Side-chain replacements in a minibinder against a Nocardiaceae putative N-acetyltransferase

The site on this putative N-acetyltransferase from Nocardiaceae posed a mixed chemical problem. Aromatic and aliphatic side chains lay among charged residues and exposed backbone groups, so a binder had to cover nonpolar surface without leaving polar groups buried and unpaired. A 64-residue, three-helix minibinder was altered in steps, each replacement being made on the best design so far, called the incumbent. All structures and binding outcomes described here were computed by a structure prediction model, and none was measured experimentally.

Target sequence: MSVREAGPADAHRVADLAALTFPLACPPGTQPGDIETFISNVLSAKHFETYIVDPNRTVLLDESAEAQVLGYAMLVFGTPTDSGIRSALSHEPTVEISKLYVRPTEHGGGVAARLMTSALDSARRHGCRGAWLGVNQQNVRAQKFYAKHGFEIAGTKTFVVGDRTHDDYVMQVQL

Starting binder sequence: MSSEEEEQEDLEKAQALLRKILAGMSPEDREEMLENMEEHFFNDDNFFFRIVLLVREIIEELDQ

This is the structural model for those sequences.
Amino acid sequence: MSVREAGPADAHRVADLAALTFPLACPPGTQPGDIETFISNVLSAKHFETYIVDPNRTVLLDESAEAQVLGYAMLVFGTPTDSGIRSALSHEPTVEISKLYVRPTEHGGGVAARLMTSALDSARRHGCRGAWLGVNQQNVRAQKFYAKHGFEIAGTKTFVVGDRTHDDYVMQVQL
Amino acid sequence: MSSEEEEQEDLEKAQALLRKILAGMSPEDREEMLENMEEHFFNDDNFFFRIVLLVREIIEELDQ
Repeated sequence: MSVREAGPADAHRVADLAALTFPLACPPGTQPGDIETFISNVLSAKHFETYIVDPNRTVLLDESAEAQVLGYAMLVFGTPTDSGIRSALSHEPTVEISKLYVRPTEHGGGVAARLMTSALDSARRHGCRGAWLGVNQQNVRAQKFYAKHGFEIAGTKTFVVGDRTHDDYVMQVQL
Repeated sequence: MSSEEEEQEDLEKAQALLRKILAGMSPEDREEMLENMEEHFFNDDNFFFRIVLLVREIIEELDQ
């Protein structure tokens, strides 16, 4: 098992990881066309094709010995455009850890820790002095995981989906 | 388009599609979907955590 950077040939393998789990959540009788539409519009491989070639992003994969993707992380380098986030951060240059996904069957197996360790090492090699992320305030499990890796709450941010407000913490770590 | 703007658009698409999907289900099937989402999608990734919250919120609205 090893963590490596994704290349353009990996885009569908990364996207397929998330797409594997949505049908498993759906009860029998859910329209297959609705499942397909959700995957193609929300969990799109197209996004990862763009992300992997973007010079300001790095996608990391954790793979089994059989080359099965066990999880992925994504780094987004640069100063955040949101002024509230920018003012909360204390360390520049910075990187956002914008994705950290683990295959459901691999939860608790060290995939998230390997990806996070590799992400922070990559950020250091890119000259970053800090890393940051957003995490929903209700997601206590993820907050504890990030705290184990040195992240601390630096601020808060809200966003709205429809008529519902979702509250995040902005967490950061000094590298 | 920033990473946050892309995620916001994806969450809005997810909400609309999930409303359609869940509206076509019985209350029993909605609860099964939520349980499966919580079992399989609940993880450290903030985007998937937000999708689980959307499912819960939509079910609360539909089952009133």

The first step, R50H, replaced a helix 3 arginine that lay against target Phe159 and formed a salt bridge with target Asp168. With R50H, the binder was predicted to grip the target about as well as before, and the starting design remained the incumbent. The histidine gave up the salt bridge but touched target Asn136 and Phe159, while binder Ser3 gained a hydrogen bond to target Glu96. Either the bridge contributed little or the new contacts offset its loss.

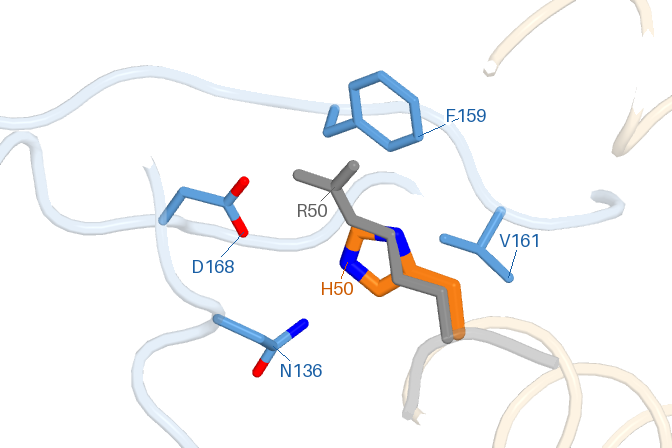
R50H beside target Asn136, Phe159, Val161 and Asp168, with the old side chain in gray, the new one in orange and target residues in blue. These views use one predicted model apiece and draw its polar contacts as dashes; the text counts only contacts that most of the models share.

E32D shortened a helix 2 glutamate that rested on target Pro27. Predicted affinity held steady when the binder carried this replacement, and it was not kept. The aspartate had no stable target contact, and the backbone of binder Asn43 lost its hydrogen bond to target Asn139. Neither interaction appeared to be decisive.

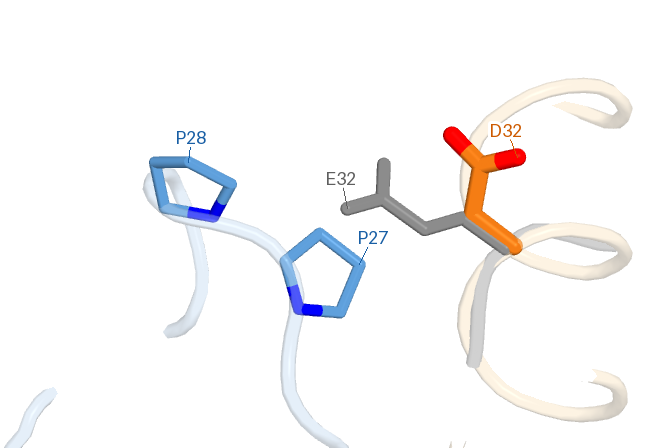
E32D near target Pro27 and Pro28.

G24K put a lysine at the end of helix 1, where glycine had made no lasting contact with the target. The prediction was that this variant bound better, and it became the incumbent. Binder Lys24 formed a hydrogen bond to target Gln31 and a salt bridge with target Asp34, which no longer paired with binder Lys20. Since one bridge replaced another, the benefit may have come from the added hydrogen bond, a better placed charge, or the greater helix propensity of lysine.

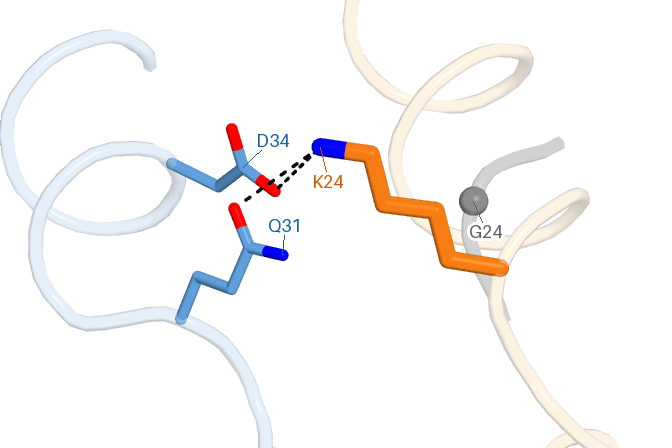
G24K with target Gln31 and Asp34.

Q8Y replaced a helix 1 glutamine that touched target Phe159 and hydrogen-bonded to the backbone of target Val160. The variant was expected to keep the affinity of the incumbent and was set aside. Tyrosine stayed against Phe159 without the backbone bond, and binder Leu11 lost contact with target Val161. The salt bridge to target Arg164 also passed from binder Glu61 to Glu60. Aromatic packing may have compensated for what was lost.

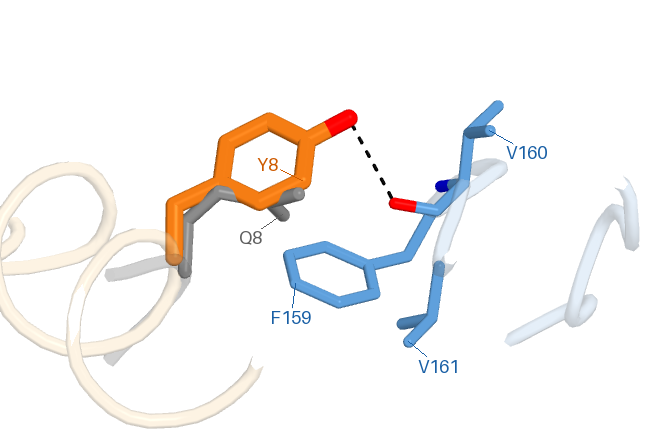
Q8Y alongside target Phe159, Val160 and Val161.

H40L exchanged a helix 2 histidine that contacted target Leu24 and Pro104. The variant showed improved binding in the model and became the incumbent, now G24K/H40L. Leucine retained those neighbors and also reached target Thr21 and Ala25. Elsewhere, binder Glu6 gained a salt bridge with target Arg57, and binder Ile51 lost contact with target Phe38. A branched aliphatic side chain probably fitted the largely nonpolar patch around Ala25 better than a polar ring did.

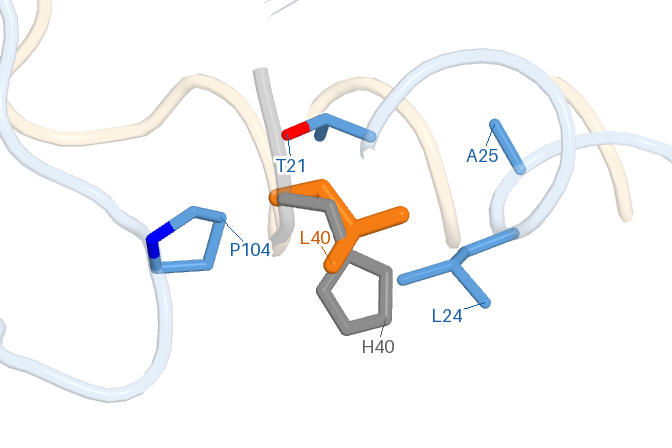
H40L among target Thr21, Leu24, Ala25 and Pro104.

F49T removed a helix 3 phenylalanine that lay across target Asn136, Gln138 and Asn139. Set against the incumbent, the variant was computed to be equivalent and was not adopted. Threonine still touched Asn136 and hydrogen-bonded to Asn139. Binder Phe42 shifted from target Arg141 to Asn139, while binder Phe41 and Arg50 gained contacts with target Phe22 and Val161, respectively. On this amide-rich surface, a small polar group seemed a fair trade for the ring.

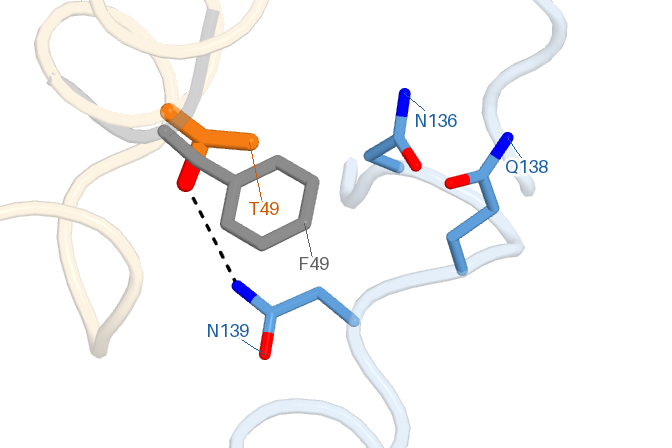
F49T facing target Asn136, Gln138 and Asn139.

K13I changed a helix 1 lysine that only grazed target Asn41 and Val42. With K13I, the modelled grip on the target was about the same, and the incumbent stood. Isoleucine was just as peripheral, which probably left its nonpolar surface little to cover. Contacts appeared between binder Ser3 and target Arg57 and between binder Phe41 and target Phe22, without evident benefit.

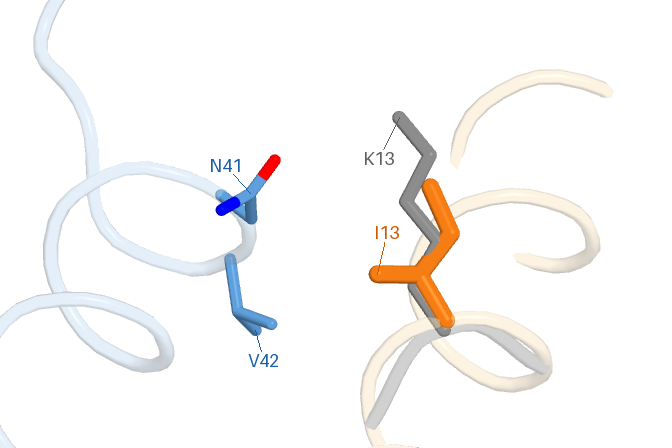
K13I near target Asn41 and Val42.

L53T replaced a helix 3 leucine that sat against target His166. When the binder carried it, predicted affinity stayed level, so leucine was retained. Threonine preserved the His166 contact, binder Gln15 met target Val161, and binder Phe41 again met target Phe22. Contact with this histidine apparently did not require a large hydrophobic partner.

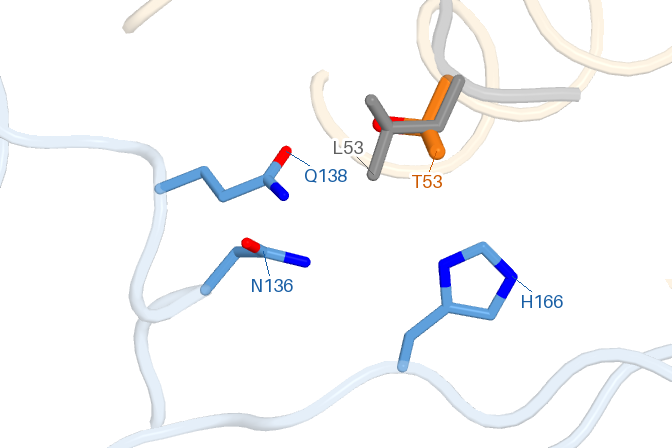
L53T with target Asn136, Gln138 and His166.

F49L returned to the binder phenylalanine spanning target Asn136, Gln138 and Asn139. This variant was predicted to bind about equally and was not carried forward. Leucine reached only Asn136, and binder Asn46 lost its hydrogen bonds to the target Asn136 backbone and to target Asp168. Among other shifts, binder Glu7 paired with target Lys99, and binder Glu4 was no longer close to the like charge of target Asp82. Together with F49T, this suggested that position 49 did not need an aromatic ring.

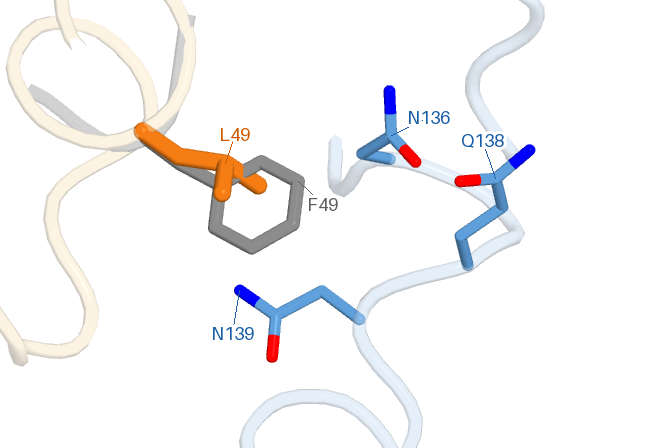
F49L beside target Asn136, Gln138 and Asn139.

F47Y added a hydroxyl to a helix 3 phenylalanine that contacted target Val42. The variant was expected to lose affinity, and the incumbent was kept. Tyrosine hydrogen-bonded to the backbone of Val42 in place of the earlier nonpolar contact. The new bond probably did not repay the lost packing and the cost of stripping water from the hydroxyl.

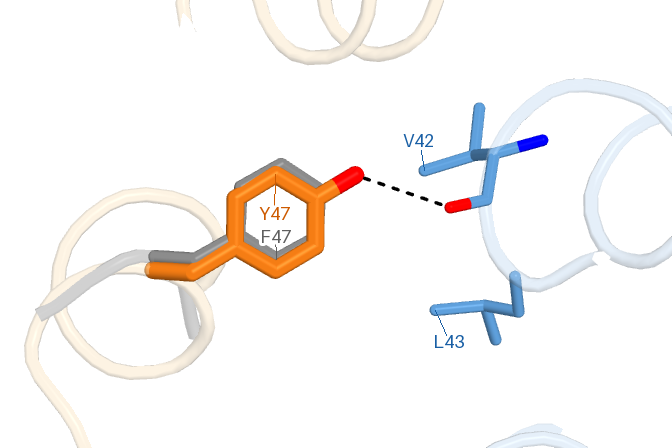
F47Y next to target Val42 and Leu43.

D10Q replaced a helix 1 aspartate that both touched and hydrogen-bonded to target His47. The variant showed unchanged binding in the prediction and was not retained. Glutamine preserved these interactions and added a hydrogen bond to the backbone of target Val42, and the contact between binder Phe41 and target Phe22 recurred. A negative charge seemed unnecessary here, and the extra bond brought no apparent advantage.

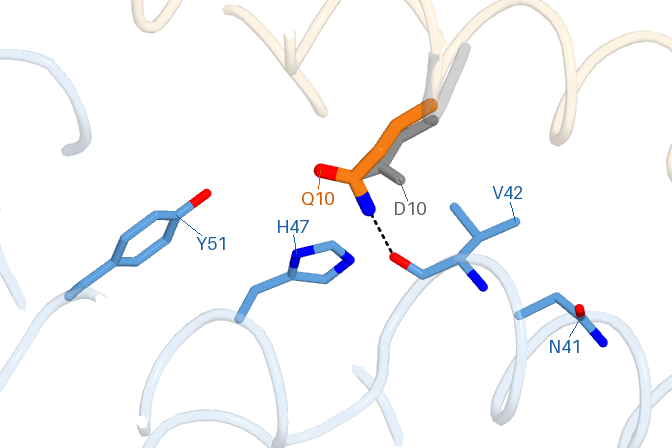
D10Q among target Asn41, Val42, His47 and Tyr51.

E4D shortened a glutamate near the start of helix 1 that formed a salt bridge with target Lys157 but also lay near the negative charge of target Asp82. Relative to the incumbent, the variant was computed to bind better, and E4D/G24K/H40L took its place. Aspartate kept the bridge and touched target Phe159, although it traded Asp82 for another acidic neighbor, target Asp168. Binder Glu7 paired with target Lys99, binder Gln15 met target Val161, and binder Phe41 reached target Ala18, while binder Glu6 lost its hydrogen bond to target Tyr51. The shorter side chain may have let helix 1 seat more favorably.

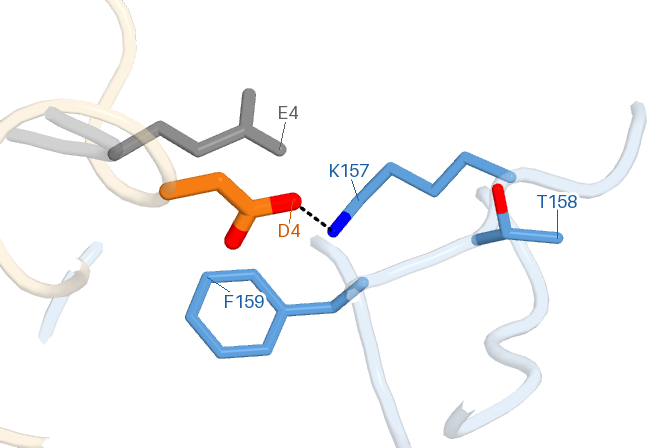
E4D with target Lys157, Thr158 and Phe159.

D44L altered a binder loop aspartate that lay against target Leu100 and Ala142 and whose backbone hydrogen-bonded to target Tyr146. With D44L, the binder was predicted to hold the target about as firmly, and the incumbent remained. Leucine kept all of these contacts and extended to target Phe145. Binder Leu11 gained contact with target Val161, but the bridge from binder Glu7 to target Lys99 disappeared. The tolerance plausibly reflected a backbone interaction that either residue could supply.

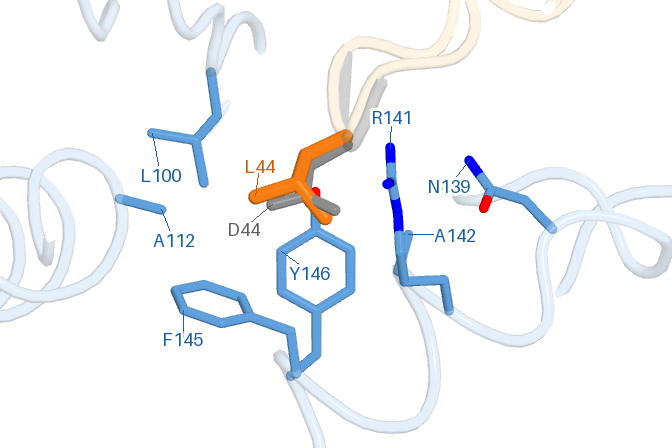
D44L amid target residues including Leu100, Ala142, Phe145 and Tyr146.

L40W placed tryptophan where the binder's leucine touched target Thr21, Leu24, Ala25 and Pro104. Predicted affinity fell when the binder carried this replacement, so leucine stayed. Tryptophan lost Ala25 while keeping the other neighbors, suggesting that its broad, rigid ring could not follow the surface as closely.

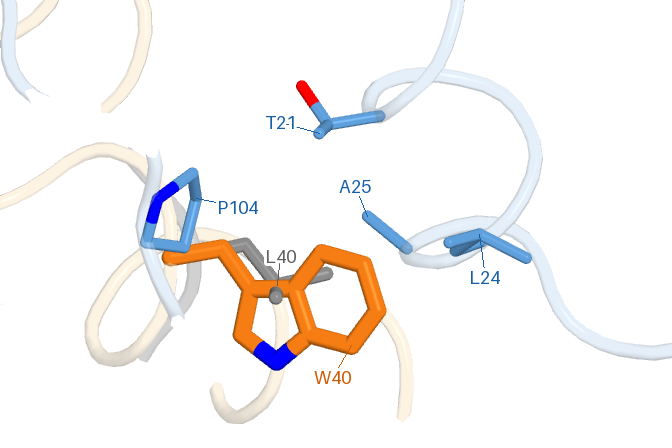
L40W against target Thr21, Leu24, Ala25 and Pro104.

L40F substituted a smaller aromatic residue for the same leucine on the same patch. This variant bound worse, according to the model, and was dropped. Phenylalanine touched only target Leu24, and binder Phe41 lost contact with target Ala18. Histidine, tryptophan and phenylalanine had all missed target Ala25, so the advantage of leucine probably lay in its shape as well as its hydrophobicity.

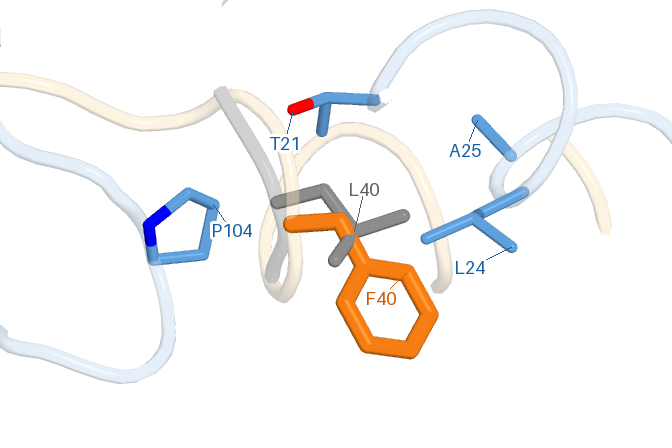
L40F with target Thr21, Leu24, Ala25 and Pro104.

S3Y enlarged a helix 1 serine that hydrogen-bonded to target Glu96. A loss of affinity was predicted, and the incumbent was unchanged. Tyrosine lay against target Glu96 and Ser98 without that bond. Binder Glu6 regained its bond to target Tyr51 and binder Asp4 was no longer near target Asp168, but binder Lys24 lost its bond to target Gln31 and binder Phe41 left target Ala18. Such scattered changes suggested that the bulky ring had shifted the binder's seating.

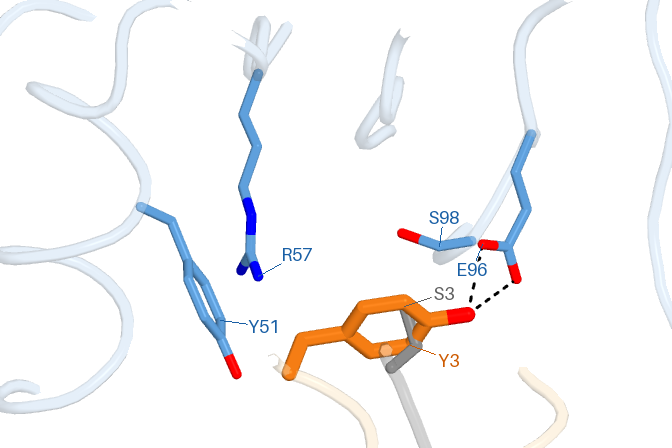
S3Y near target Tyr51, Arg57, Glu96 and Ser98, with the old binder superimposed on the new pose.

F42G removed the side chain of a binder loop phenylalanine that made only glancing contact with target His107 and Arg141. The variant showed essentially unchanged computed binding and was not adopted. Glycine remained marginally in touch with Arg141, and binder Glu57 gained a salt bridge with target Arg164. The ring had probably contributed little to the interface.

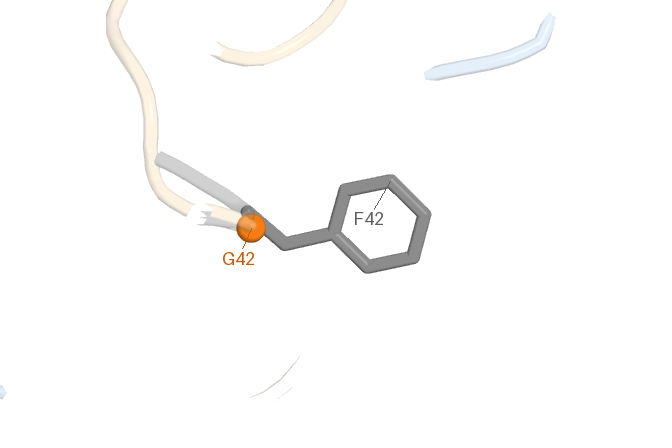
F42G, with no target residue near enough to be drawn.

M25R replaced a methionine in the loop after helix 1 that rested on target Pro27. Compared with the incumbent, the variant was computed to bind worse and was discarded. Arginine left Pro27, hydrogen-bonded to the backbone of target Pro28 and Gly29, and touched Gly29. Binder Glu32 also lost Pro27. Hydrogen bonds along this target loop were apparently a poor exchange for covering the proline ring.

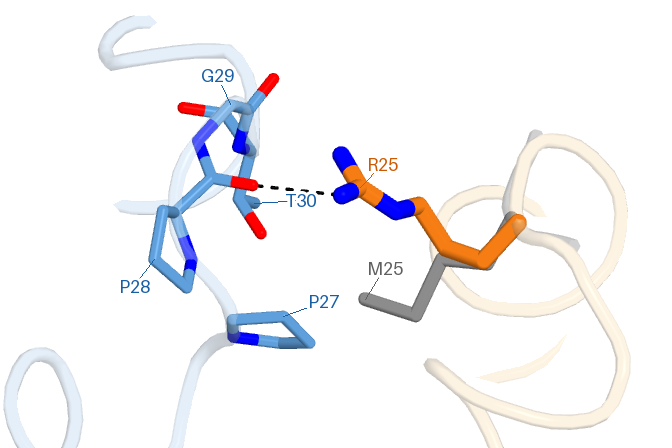
M25R beside target Pro27, Pro28, Gly29 and Thr30.

The best design overall was E4D/G24K/H40L. It was predicted to bind far better than the starting design, and its interface was modelled with confidence.

Final binder sequence: MSSDEEEQEDLEKAQALLRKILAKMSPEDREEMLENMEELFFNDDNFFFRIVLLVREIIEELDQ

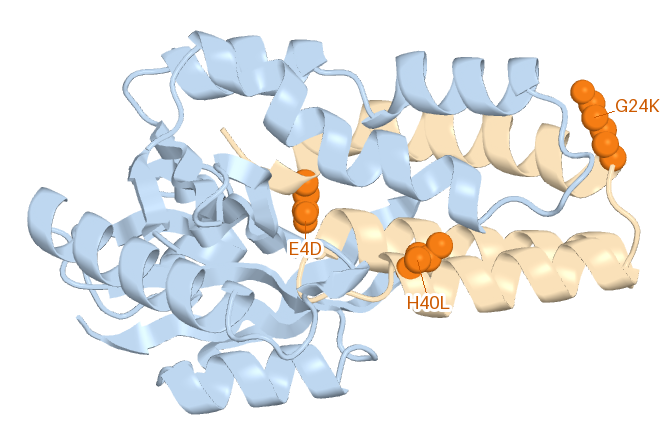
The whole final complex, with the target in pale blue, the binder in pale orange and the side chains changed by E4D/G24K/H40L as orange spheres.

Taken together, the predictions favored a binder that covered the target's nonpolar surface with well-fitting hydrophobic side chains. The clearest preferences were for binder Leu40 on target Thr21, Leu24, Ala25 and Pro104, binder Phe47 on target Val42, and binder Met25 on target Pro27. Binder Ala14, Leu17, Leu18, Met33, Met37, Phe41 and Phe48 extended this packing around target Phe22, Phe38 and Leu43, while binder Asn43 through Asn46 supplied hydrogen bonds, many involving backbone groups. Apart from position 44, those supporting positions were not varied, so their roles were inferred from the modelled structure alone.

At the ends of helix 1, the predictions favored polar residues of suitable reach: serine at position 3 for target Glu96, aspartate at position 4 for target Lys157, and lysine at position 24 for target Gln31 and Asp34. Binder positions 8, 10, 13, 32, 42, 44, 49, 50 and 53 tolerated the replacements tried without benefiting from them. The predictions disfavored aromatic rings at position 40, a bulky tyrosine at position 3, and replacements at positions 25 and 47 that gave up nonpolar packing for hydrogen bonds to the target backbone.